Researcher: The target is an Asp23 family protein from Anoxybacillus, possibly a single domain of it: MRRYDAACATVATVVMMCLKERLEVVSEESTVDVQFRGLDRCTVTIALVMKSSAPVVSVCKEVQKEIVEEIRILTPFIVEHVHLIVKKLILEKTNA

The starting antibody Fv, numbered sequentially along each chain, is: VH: EVQLVESGGGLVQPDGSLRLSCAVSGYSLYLFYSDNWIRQTPGKGLEWVASVNGVGQLYYNPSVKGRITISRDGSKNTFYLQMNSLRAEDTAVYYCAKFELIDFIWLSGVWGQGTLVTVSS VL: DIQLTQSPSSLSASVGDRVTITCRASKSIRLKGINHLNWYQQKPGRAPKLLIYAASNLQSGVPSRFSGSGSGTHFTLTISSLQPEDFATYYCQQSLGRLFTFGQGTKVEIK

A model of the two together, with the target as the first chain:
Amino acid sequence: MRRYDAACATVATVVMMCLKERLEVVSEESTVDVQFRGLDRCTVTIALVMKSSAPVVSVCKEVQKEIVEEIRILTPFIVEHVHLIVKKLILEKTNA
Amino acid sequence: EVQLVESGGGLVQPDGSLRLSCAVSGYSLYLFYSDNWIRQTPGKGLEWVASVNGVGQLYYNPSVKGRITISRDGSKNTFYLQMNSLRAEDTAVYYCAKFELIDFIWLSGVWGQGTLVTVSS
Amino acid sequence: DIQLTQSPSSLSASVGDRVTITCRASKSIRLKGINHLNWYQQKPGRAPKLLIYAASNLQSGVPSRFSGSGSGTHFTLTISSLQPEDFATYYCQQSLGRLFTFGQGTKVEIK
């Protein structure tokens, strides 16, 4: 159980690193769930909060690809699936 | 506290075989360790050879793939390097080393003392 | 896959000298703000000892005269005032991904 807690935290940390780099994503309001199958395979489910001006489909595709590759590079784990759910779109504040 | 001791080095003929062992003491298995073999020659310096990580995935330097196999016996806290079809270029001091993933970087603070493998007729 | 080239291959220096060694990677080894470059010291007959990890972080127990800098493809190891125990061979090593590589080494000798 301690192993799985650390493995999930490691994967979630990389996922959050990927989300924080995206200007289109409100990472602090987004949530990440990580489920392992065996020792090294995981599924990542993300409830994204995005800016209403974002090109949602293309950003989500880019985020999925980046998450798979970054976890492969930075951890011993392999992501089998990345599920993105756009939970909320928020109005970008542009004070003139 | 973690200690690694290599054994199994020696003189071997070209095209021969040899198995190196690395006995590990002072730790429990951990997902974020990687067991590694690294060899050293005067001409080429340090060269990473192979690794097996905490989840059992195997990685090889392309220069040795097909001739050399890493394996682990968790029940004996030991990992191995099986070397086949040995060539003069495989003559080296072989170190075992533990790499640990810390802050998303693999680094090694624990090495064995090395075992010499000499390939000559 | 990723080649590391150190410069110089060897150097001669006196106690008290400032020594700089460079390591160049064939492609960037920086990912998510982390430079996957480590430095090791090796004395004859001994296994390598970790000095610097992630380009610039000093390993515990390593004297502060050692420092690392650089990012992406260009990295340096500096010894600010060389001491007698620092005459050794120094290696950079990349740990990006699943295949590790070492530079060819830099031997620091007594002038």

Modeller: All structures and binding outcomes here are computed predictions, not measurements.

Researcher: The first step combines heavy Phe32Asp, heavy Phe104Trp and light Gly97Tyr. What happens?

Modeller: Predicted affinity falls sharply. In the starting design, heavy Phe32 rests on target Ala6, Thr10 and Phe77, heavy Phe104 covers Thr10, Thr13, Val14, Met17 and Leu74, and light Gly97 grazes Ile73. The variant has no reliable docked position. A charge or extra bulk may fit poorly on this largely nonpolar surface, but the mutations can't be separated. The starting design remains our template, the best so far.

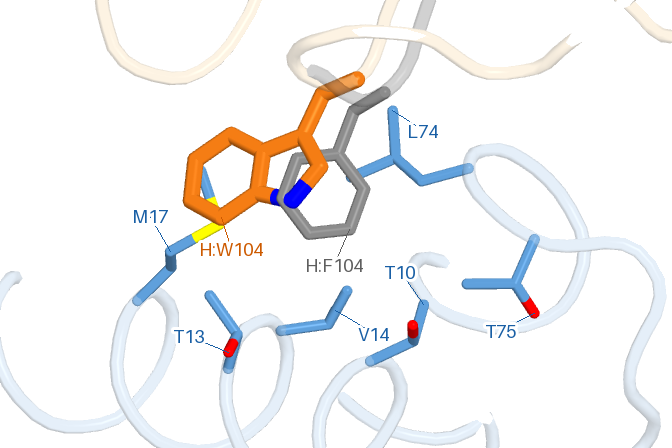
Heavy Phe104Trp, overlaid on the earlier pose near target Thr10, Val14, Met17 and Leu74, with the old side chain gray, the new one orange and target residues blue. Dashes in these pictures mark polar contacts in a single prediction; the text goes by what most predictions agree on, which may be fewer bonds.

Researcher: What about light Gly97Leu alone, in CDR-L3?

Modeller: It is computed to be unfavorable, so the template stays. Leucine packs against target Ile73, which glycine only brushed, and light Arg98 trades its proximity to target Arg72 for a hydrogen bond to the Thr75 backbone. These apparent gains don't explain the result; perhaps the loop needs glycine's flexibility.

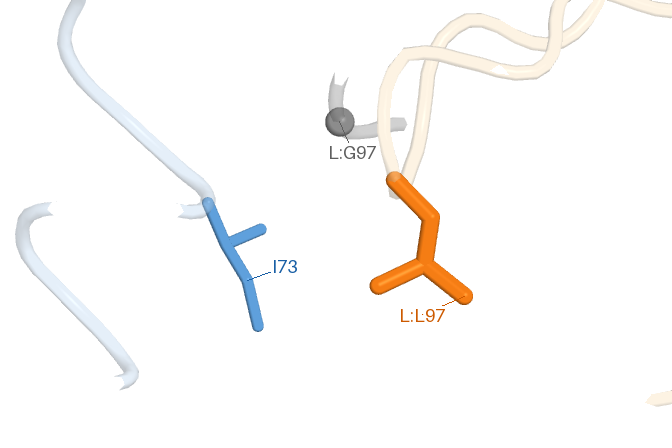
Light Gly97Leu beside target Ile73.

Researcher: And its neighbor, light Arg98His?

Modeller: Computed binding goes up, and this becomes the template. The arginine sat close to target Arg72, positive against positive. Histidine, shorter and mostly neutral, hydrogen-bonds to the backbone of Arg72 and Thr75, while heavy Phe104 adds contact with Thr75. Replacing repulsion with hydrogen bonds probably accounts for the gain.

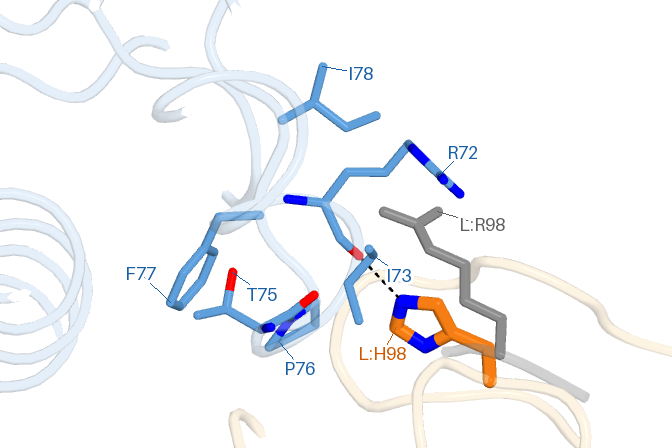
Light Arg98His with target Arg72, Ile73 and Thr75.

Researcher: How do heavy Tyr30Gly, Phe32Leu and Gln57Phe fare together?

Modeller: That variant is expected to be a weaker binder and is set aside. Heavy position 30 only skims target Arg3 either way. Heavy Leu32 touches target Pro76 and Phe77 but misses the helix residues Ala6 and Thr10. Heavy Phe57 lies against target Asp40 and Ile78, giving up glutamine's hydrogen bond to the Pro76 backbone. Either loss could matter.

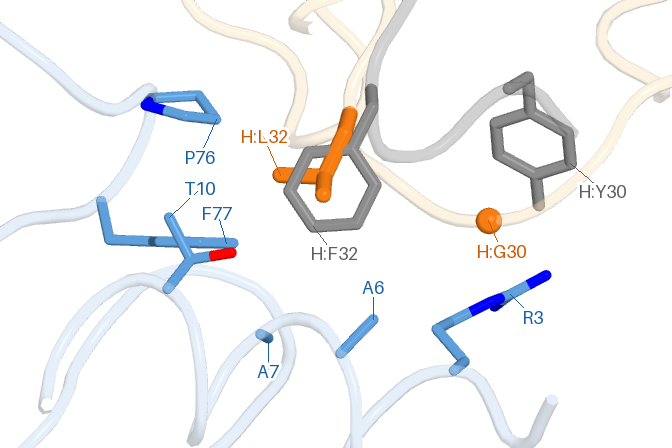
Heavy Phe32Leu and Tyr30Gly near target Arg3, Ala6, Thr10 and Phe77.

Researcher: Next come heavy Asn53Gly, Leu101Phe and Phe104Met, with light Gly97His.

Modeller: They are predicted to be severely damaging, and no dependable pose emerges. In the template, which we keep, heavy Asn53, heavy Leu101 and light Gly97 sit at the fringe of target residues 73 to 76, whereas heavy Phe104 packs broadly. Losing that ring is a plausible cause, though any of the mutations could contribute.

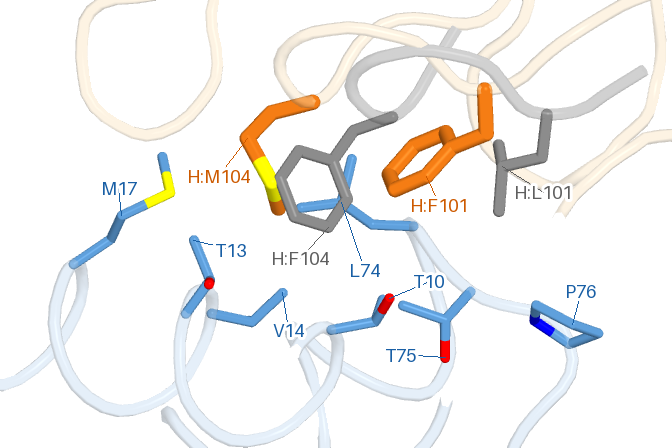
Heavy Phe104Met and Leu101Phe with target Val14, Met17, Leu74 and Pro76.

Researcher: What does heavy Gln57Arg do in CDR-H2?

Modeller: It is predicted to be tolerated, with no clear gain, so glutamine stays. Arginine keeps the hydrogen bond to the target's Pro76 backbone, adds a salt bridge with Asp40 and leans on Ile78. The cost of stripping water from those charges may cancel their attraction.

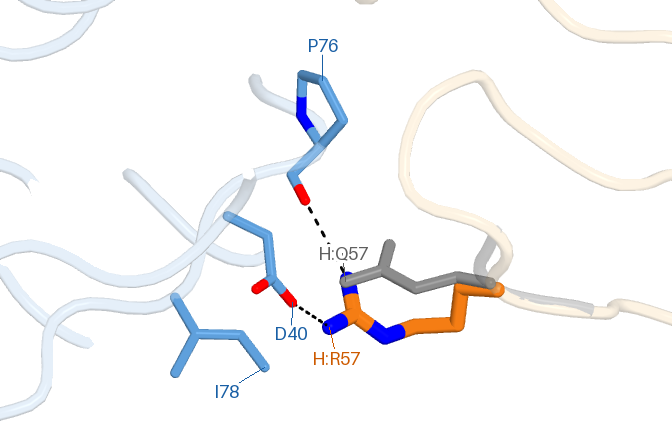
Heavy Gln57Arg among target Asp40, Pro76 and Ile78.

Researcher: Now take heavy Asn53Ile and Phe104Ile, plus light Leu96Gly and Gly97Ala.

Modeller: Computed binding goes down steeply, and none is kept. Heavy Ile104 reaches only target Met17, leaving the rest of phenylalanine's patch uncovered. Light Gly96 loses target Ile73, and light Leu31 slips off Glu70 and Ile73. New packing, including heavy Ile53 on target Pro76 and light Ala97 on Ile73, apparently can't compensate.

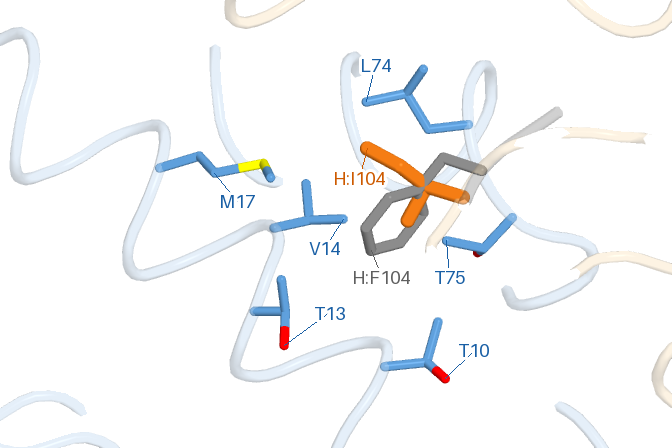
Heavy Phe104Ile facing target Thr10, Val14, Met17 and Leu74.

Researcher: And heavy Phe104Ile alongside heavy Leu31Tyr and Leu101Thr?

Modeller: This is expected to be a much weaker binder, so the template holds. Heavy Tyr31 extends leucine's contact with target Arg3 to Met1, Arg2 and Ala6, hydrogen-bonding to the Met1 backbone. But heavy Thr101 makes no lasting contact, and heavy Ile104 retains only target Met17 and Leu74. A short, branched side chain seems unable to span the phenylalanine's site.

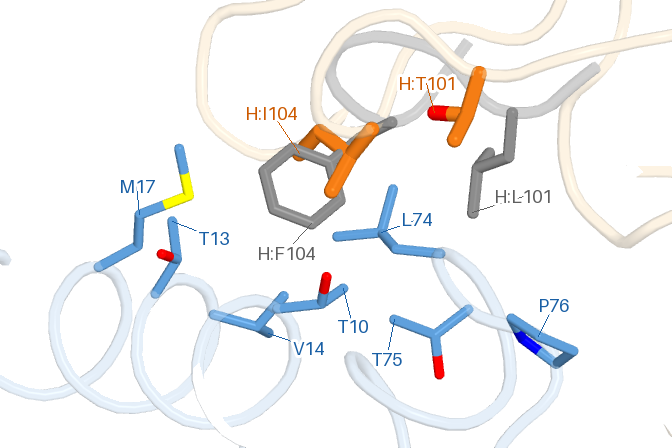
Heavy Phe104Ile and Leu101Thr near target Met17, Leu74 and Pro76.

Researcher: The next step has heavy Leu31Pro, Asn53Gln and Val55Thr, with light Lys32Arg.

Modeller: Predicted affinity rises, and all four enter the template. In CDR-L1, light Arg32 keeps lysine's salt bridges to target Glu21 and Glu66 and adds Glu70; its broad charged tip suits clustered acids. Heavy Pro31 holds target Arg3 and gains Phe77, the longer heavy Gln53 settles on Pro76, and heavy Thr55 keeps Asp40 while exchanging Leu39 for Phe77. Heavy Gln57 loses its bond to the Pro76 backbone. The credit belongs to the set.

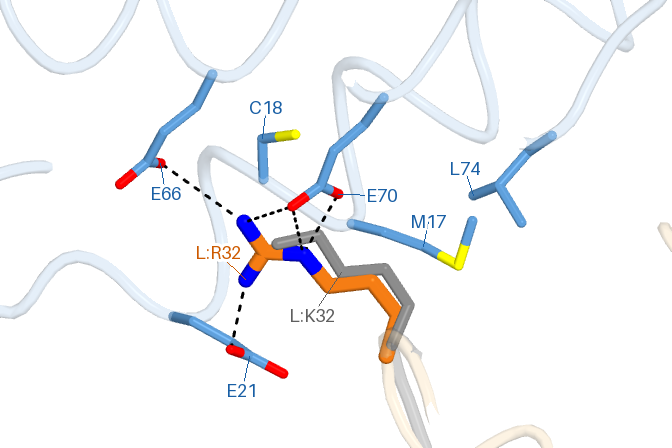
Light Lys32Arg with target Glu21, Glu66 and Glu70.

Researcher: What about heavy Phe32Leu by itself, in CDR-H1?

Modeller: It is computed to be unfavorable, and phenylalanine stays. The ring spans from target Ala6 and Thr10 on the helix to Pro76 and Phe77 in the loop, whereas leucine holds only the loop. With the mutation isolated, this suggests that reach matters as well as hydrophobicity.

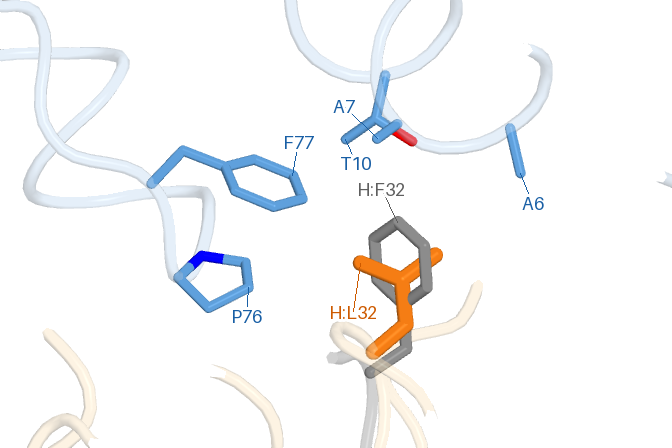
Heavy Phe32Leu between target Ala6, Thr10, Pro76 and Phe77.

Researcher: Consider heavy Gln53Leu and Gly54Ser with light Arg32Thr and Leu96Met.

Modeller: Predicted affinity falls a long way, leaving the template unchanged. Light Thr32, short and neutral, touches only target Met17 and forfeits the salt bridges to Glu21, Glu66 and Glu70, probably the main cost. Heavy Leu53 and light Met96 keep their predecessors' partners, target Pro76 and Ile73 respectively. Heavy Ser54 loses glycine's faint contact with target Leu39.

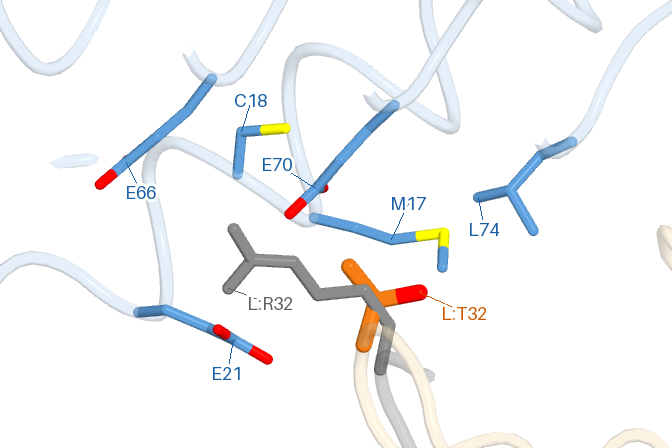
Light Arg32Thr near target Met17, Glu21, Glu66 and Glu70.

Researcher: Then heavy Phe32His, heavy Gly54Trp and light Leu31Val?

Modeller: The combination is predicted to be very damaging and is dropped. Heavy His32, smaller and more polar than phenylalanine, merely brushes target Thr10 and Phe77. Heavy Trp54 moves onto target Pro76 and Phe77, perhaps crowding its neighbors. Light Val31 still meets target Ile73 and Leu74, but light Leu96 and His98 lose their hold on Ile73.

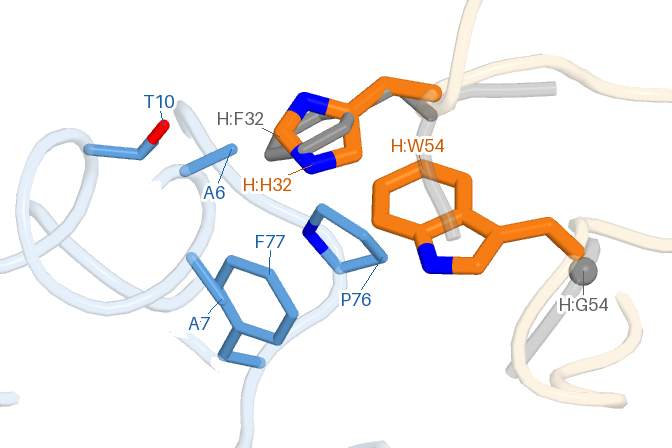
Heavy Phe32His and Gly54Trp around target Thr10, Pro76 and Phe77.

Researcher: Does heavy Gln53Lys change anything?

Modeller: Computed binding stays about level, so glutamine remains. Both side chains lie against target Pro76, and the new charge finds no partner. Gains and losses nearby, such as heavy Trp106 meeting Pro76 as heavy Leu101 leaves it, seem to balance.

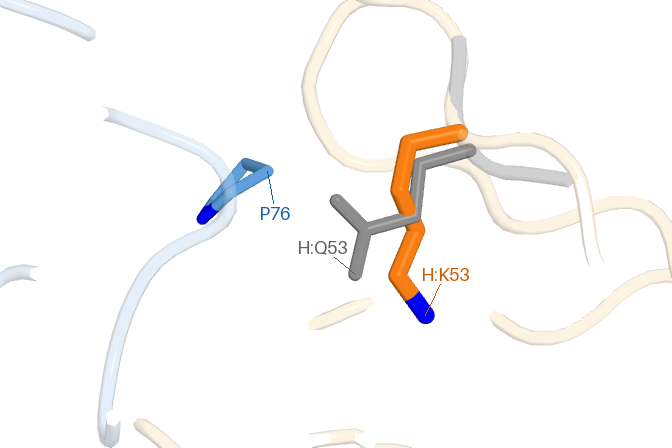
Heavy Gln53Lys against target Pro76.

Researcher: How about heavy Ile105Val with light His36Leu and Asn57Thr?

Modeller: They are predicted to be tolerated, without improving on the template, and aren't adopted. Heavy 105 and light 57 make no persistent target contact before or after, and light 36 only skims target Leu74 with either side chain. The interface is hardly altered.

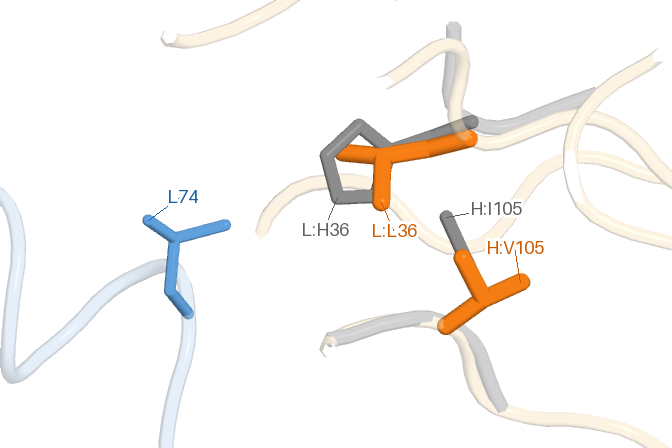
Light His36Leu and heavy Ile105Val, with target Leu74.

Researcher: Suppose heavy Gln57Arg and light His36Leu are combined with light Leu96Tyr.

Modeller: That is predicted to be advantageous and becomes the template. Heavy Arg57 turns a hydrogen bond with target Asp40 into a salt bridge, bonds to the Pro76 backbone and rests on Ile78, despite the like charge of Arg41 nearby. Light Leu36 now packs against target Leu74, and light Tyr96 takes over leucine's contact with Ile73. Light Leu31 and Ile34 gain target Glu70 and Met17 respectively. The first two mutations brought no clear gain earlier, so tyrosine or the combination may be responsible.

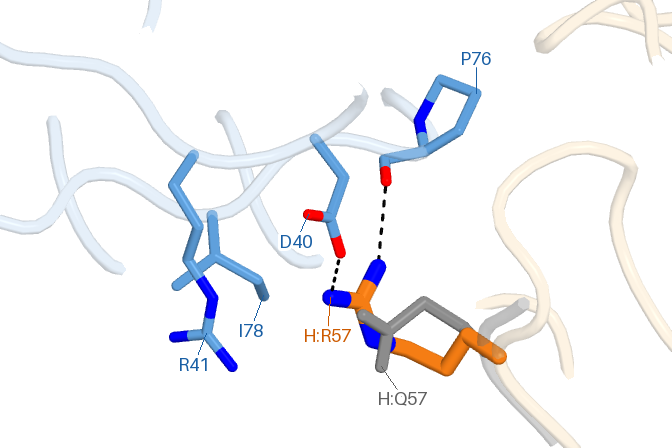
Heavy Gln57Arg with target Asp40, Arg41, Pro76 and Ile78.

Researcher: What follows from heavy Leu29Asp, in CDR-H1?

Modeller: Predicted affinity is essentially unchanged, and leucine stays. Aspartate forms a salt bridge with target Arg3, which leucine barely reached. At the edge of the interface, water probably competes well for both charges.

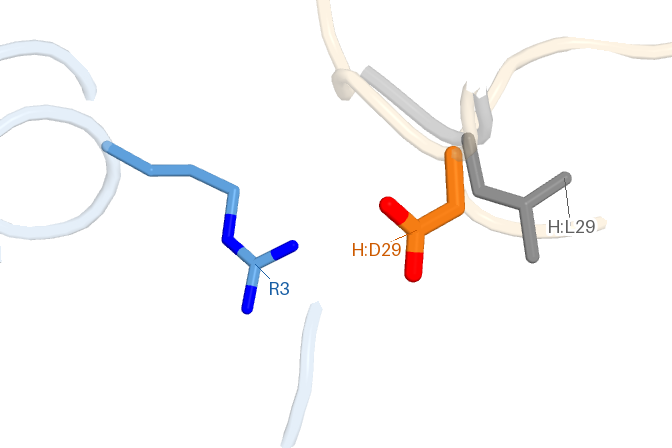
Heavy Leu29Asp beside target Arg3.

Researcher: And heavy Phe32Leu and Thr55Arg with light Ile34Val?

Modeller: They are computed to be strongly unfavorable, and we keep the template. Heavy Leu32 touches target Ala6 and Phe77 but loses Thr10 and Pro76. Heavy Arg55 lies on target Leu39 instead of Asp40, and heavy Arg57 loses its Asp40 salt bridge, possibly because the arginines repel each other. The shorter light Val34 no longer reaches target Met17.

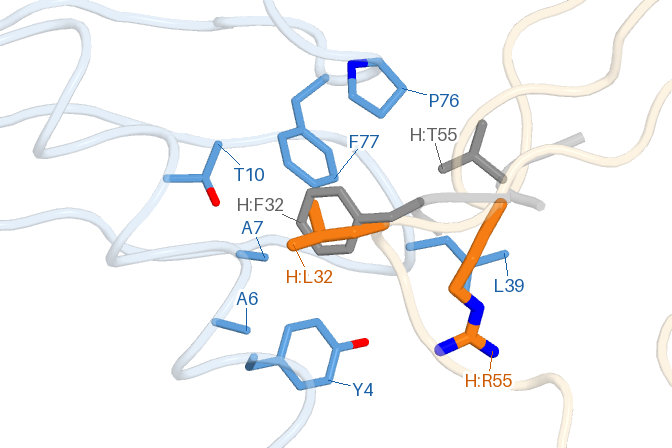
Heavy Phe32Leu and Thr55Arg near target Ala6, Thr10, Leu39 and Phe77.

Researcher: What about light Tyr96Ser, in CDR-L3?

Modeller: The variant is expected to be a weaker binder, so tyrosine stays. Serine loses contact with target Ile73. Light Leu31, light Ile34 and heavy Gln53 also let go of target Glu70, Met17 and Pro76 respectively. A bulky side chain here seems to cover Ile73 and help seat the other loops.

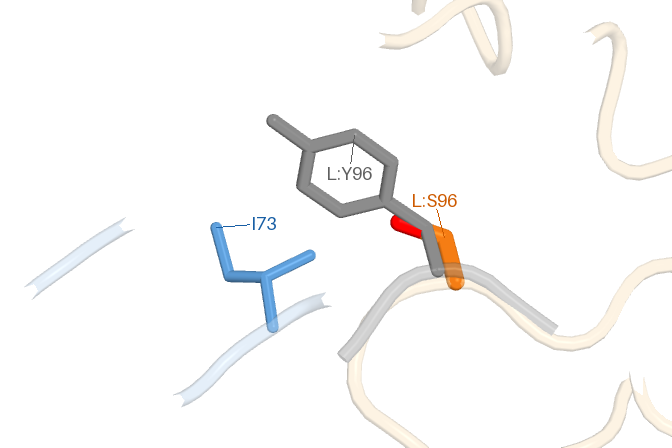
Light Tyr96Ser beside target Ile73.

Researcher: Which design is best overall?

Modeller: The template carrying heavy Leu31Pro, Asn53Gln, Val55Thr and Gln57Arg, with light Lys32Arg, His36Leu, Leu96Tyr and Arg98His. It has a confidently modelled interface and is expected to be a much stronger binder than the start.

Its sequence is: VH: EVQLVESGGGLVQPDGSLRLSCAVSGYSLYPFYSDNWIRQTPGKGLEWVASVQGTGRLYYNPSVKGRITISRDGSKNTFYLQMNSLRAEDTAVYYCAKFELIDFIWLSGVWGQGTLVTVSS VL: DIQLTQSPSSLSASVGDRVTITCRASKSIRLRGINLLNWYQQKPGRAPKLLIYAASNLQSGVPSRFSGSGSGTHFTLTISSLQPEDFATYYCQQSYGHLFTFGQGTKVEIK

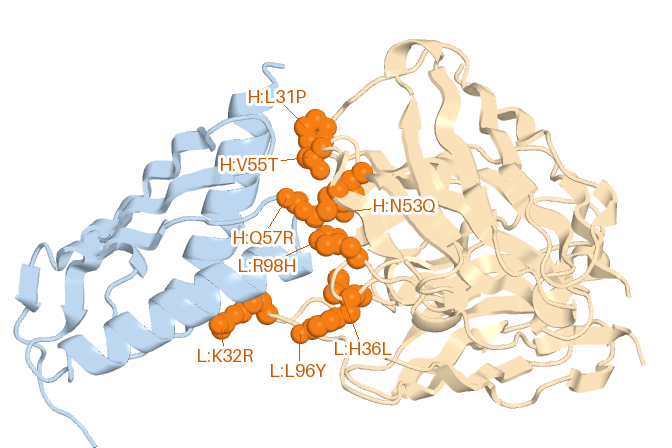
The final complex, with the target pale blue, the binder pale orange and side chains that differ from the start as orange spheres.

Researcher: So what does this target want from a binder?

Modeller: The predictions favor phenylalanine at heavy 32, linking the target's Ala6 and Thr10 to Pro76 and Phe77, and at heavy 104, covering the patch around Val14, Met17 and Leu74. Every variant replacing either fares worse, though only heavy 32 is changed alone. They also favor a long positive side chain at light 32 for the target's glutamate cluster, a bulky one at light 96 over Ile73, and a hydrogen-bonding histidine at light 98. Heavy Arg57 fits target Asp40 as part of the best combination.

They argue against a positive charge beside target Arg72, smaller side chains at these anchors, and replacing light Gly97. An extra salt bridge to target Arg3 or Asp40 brings little predicted benefit by itself.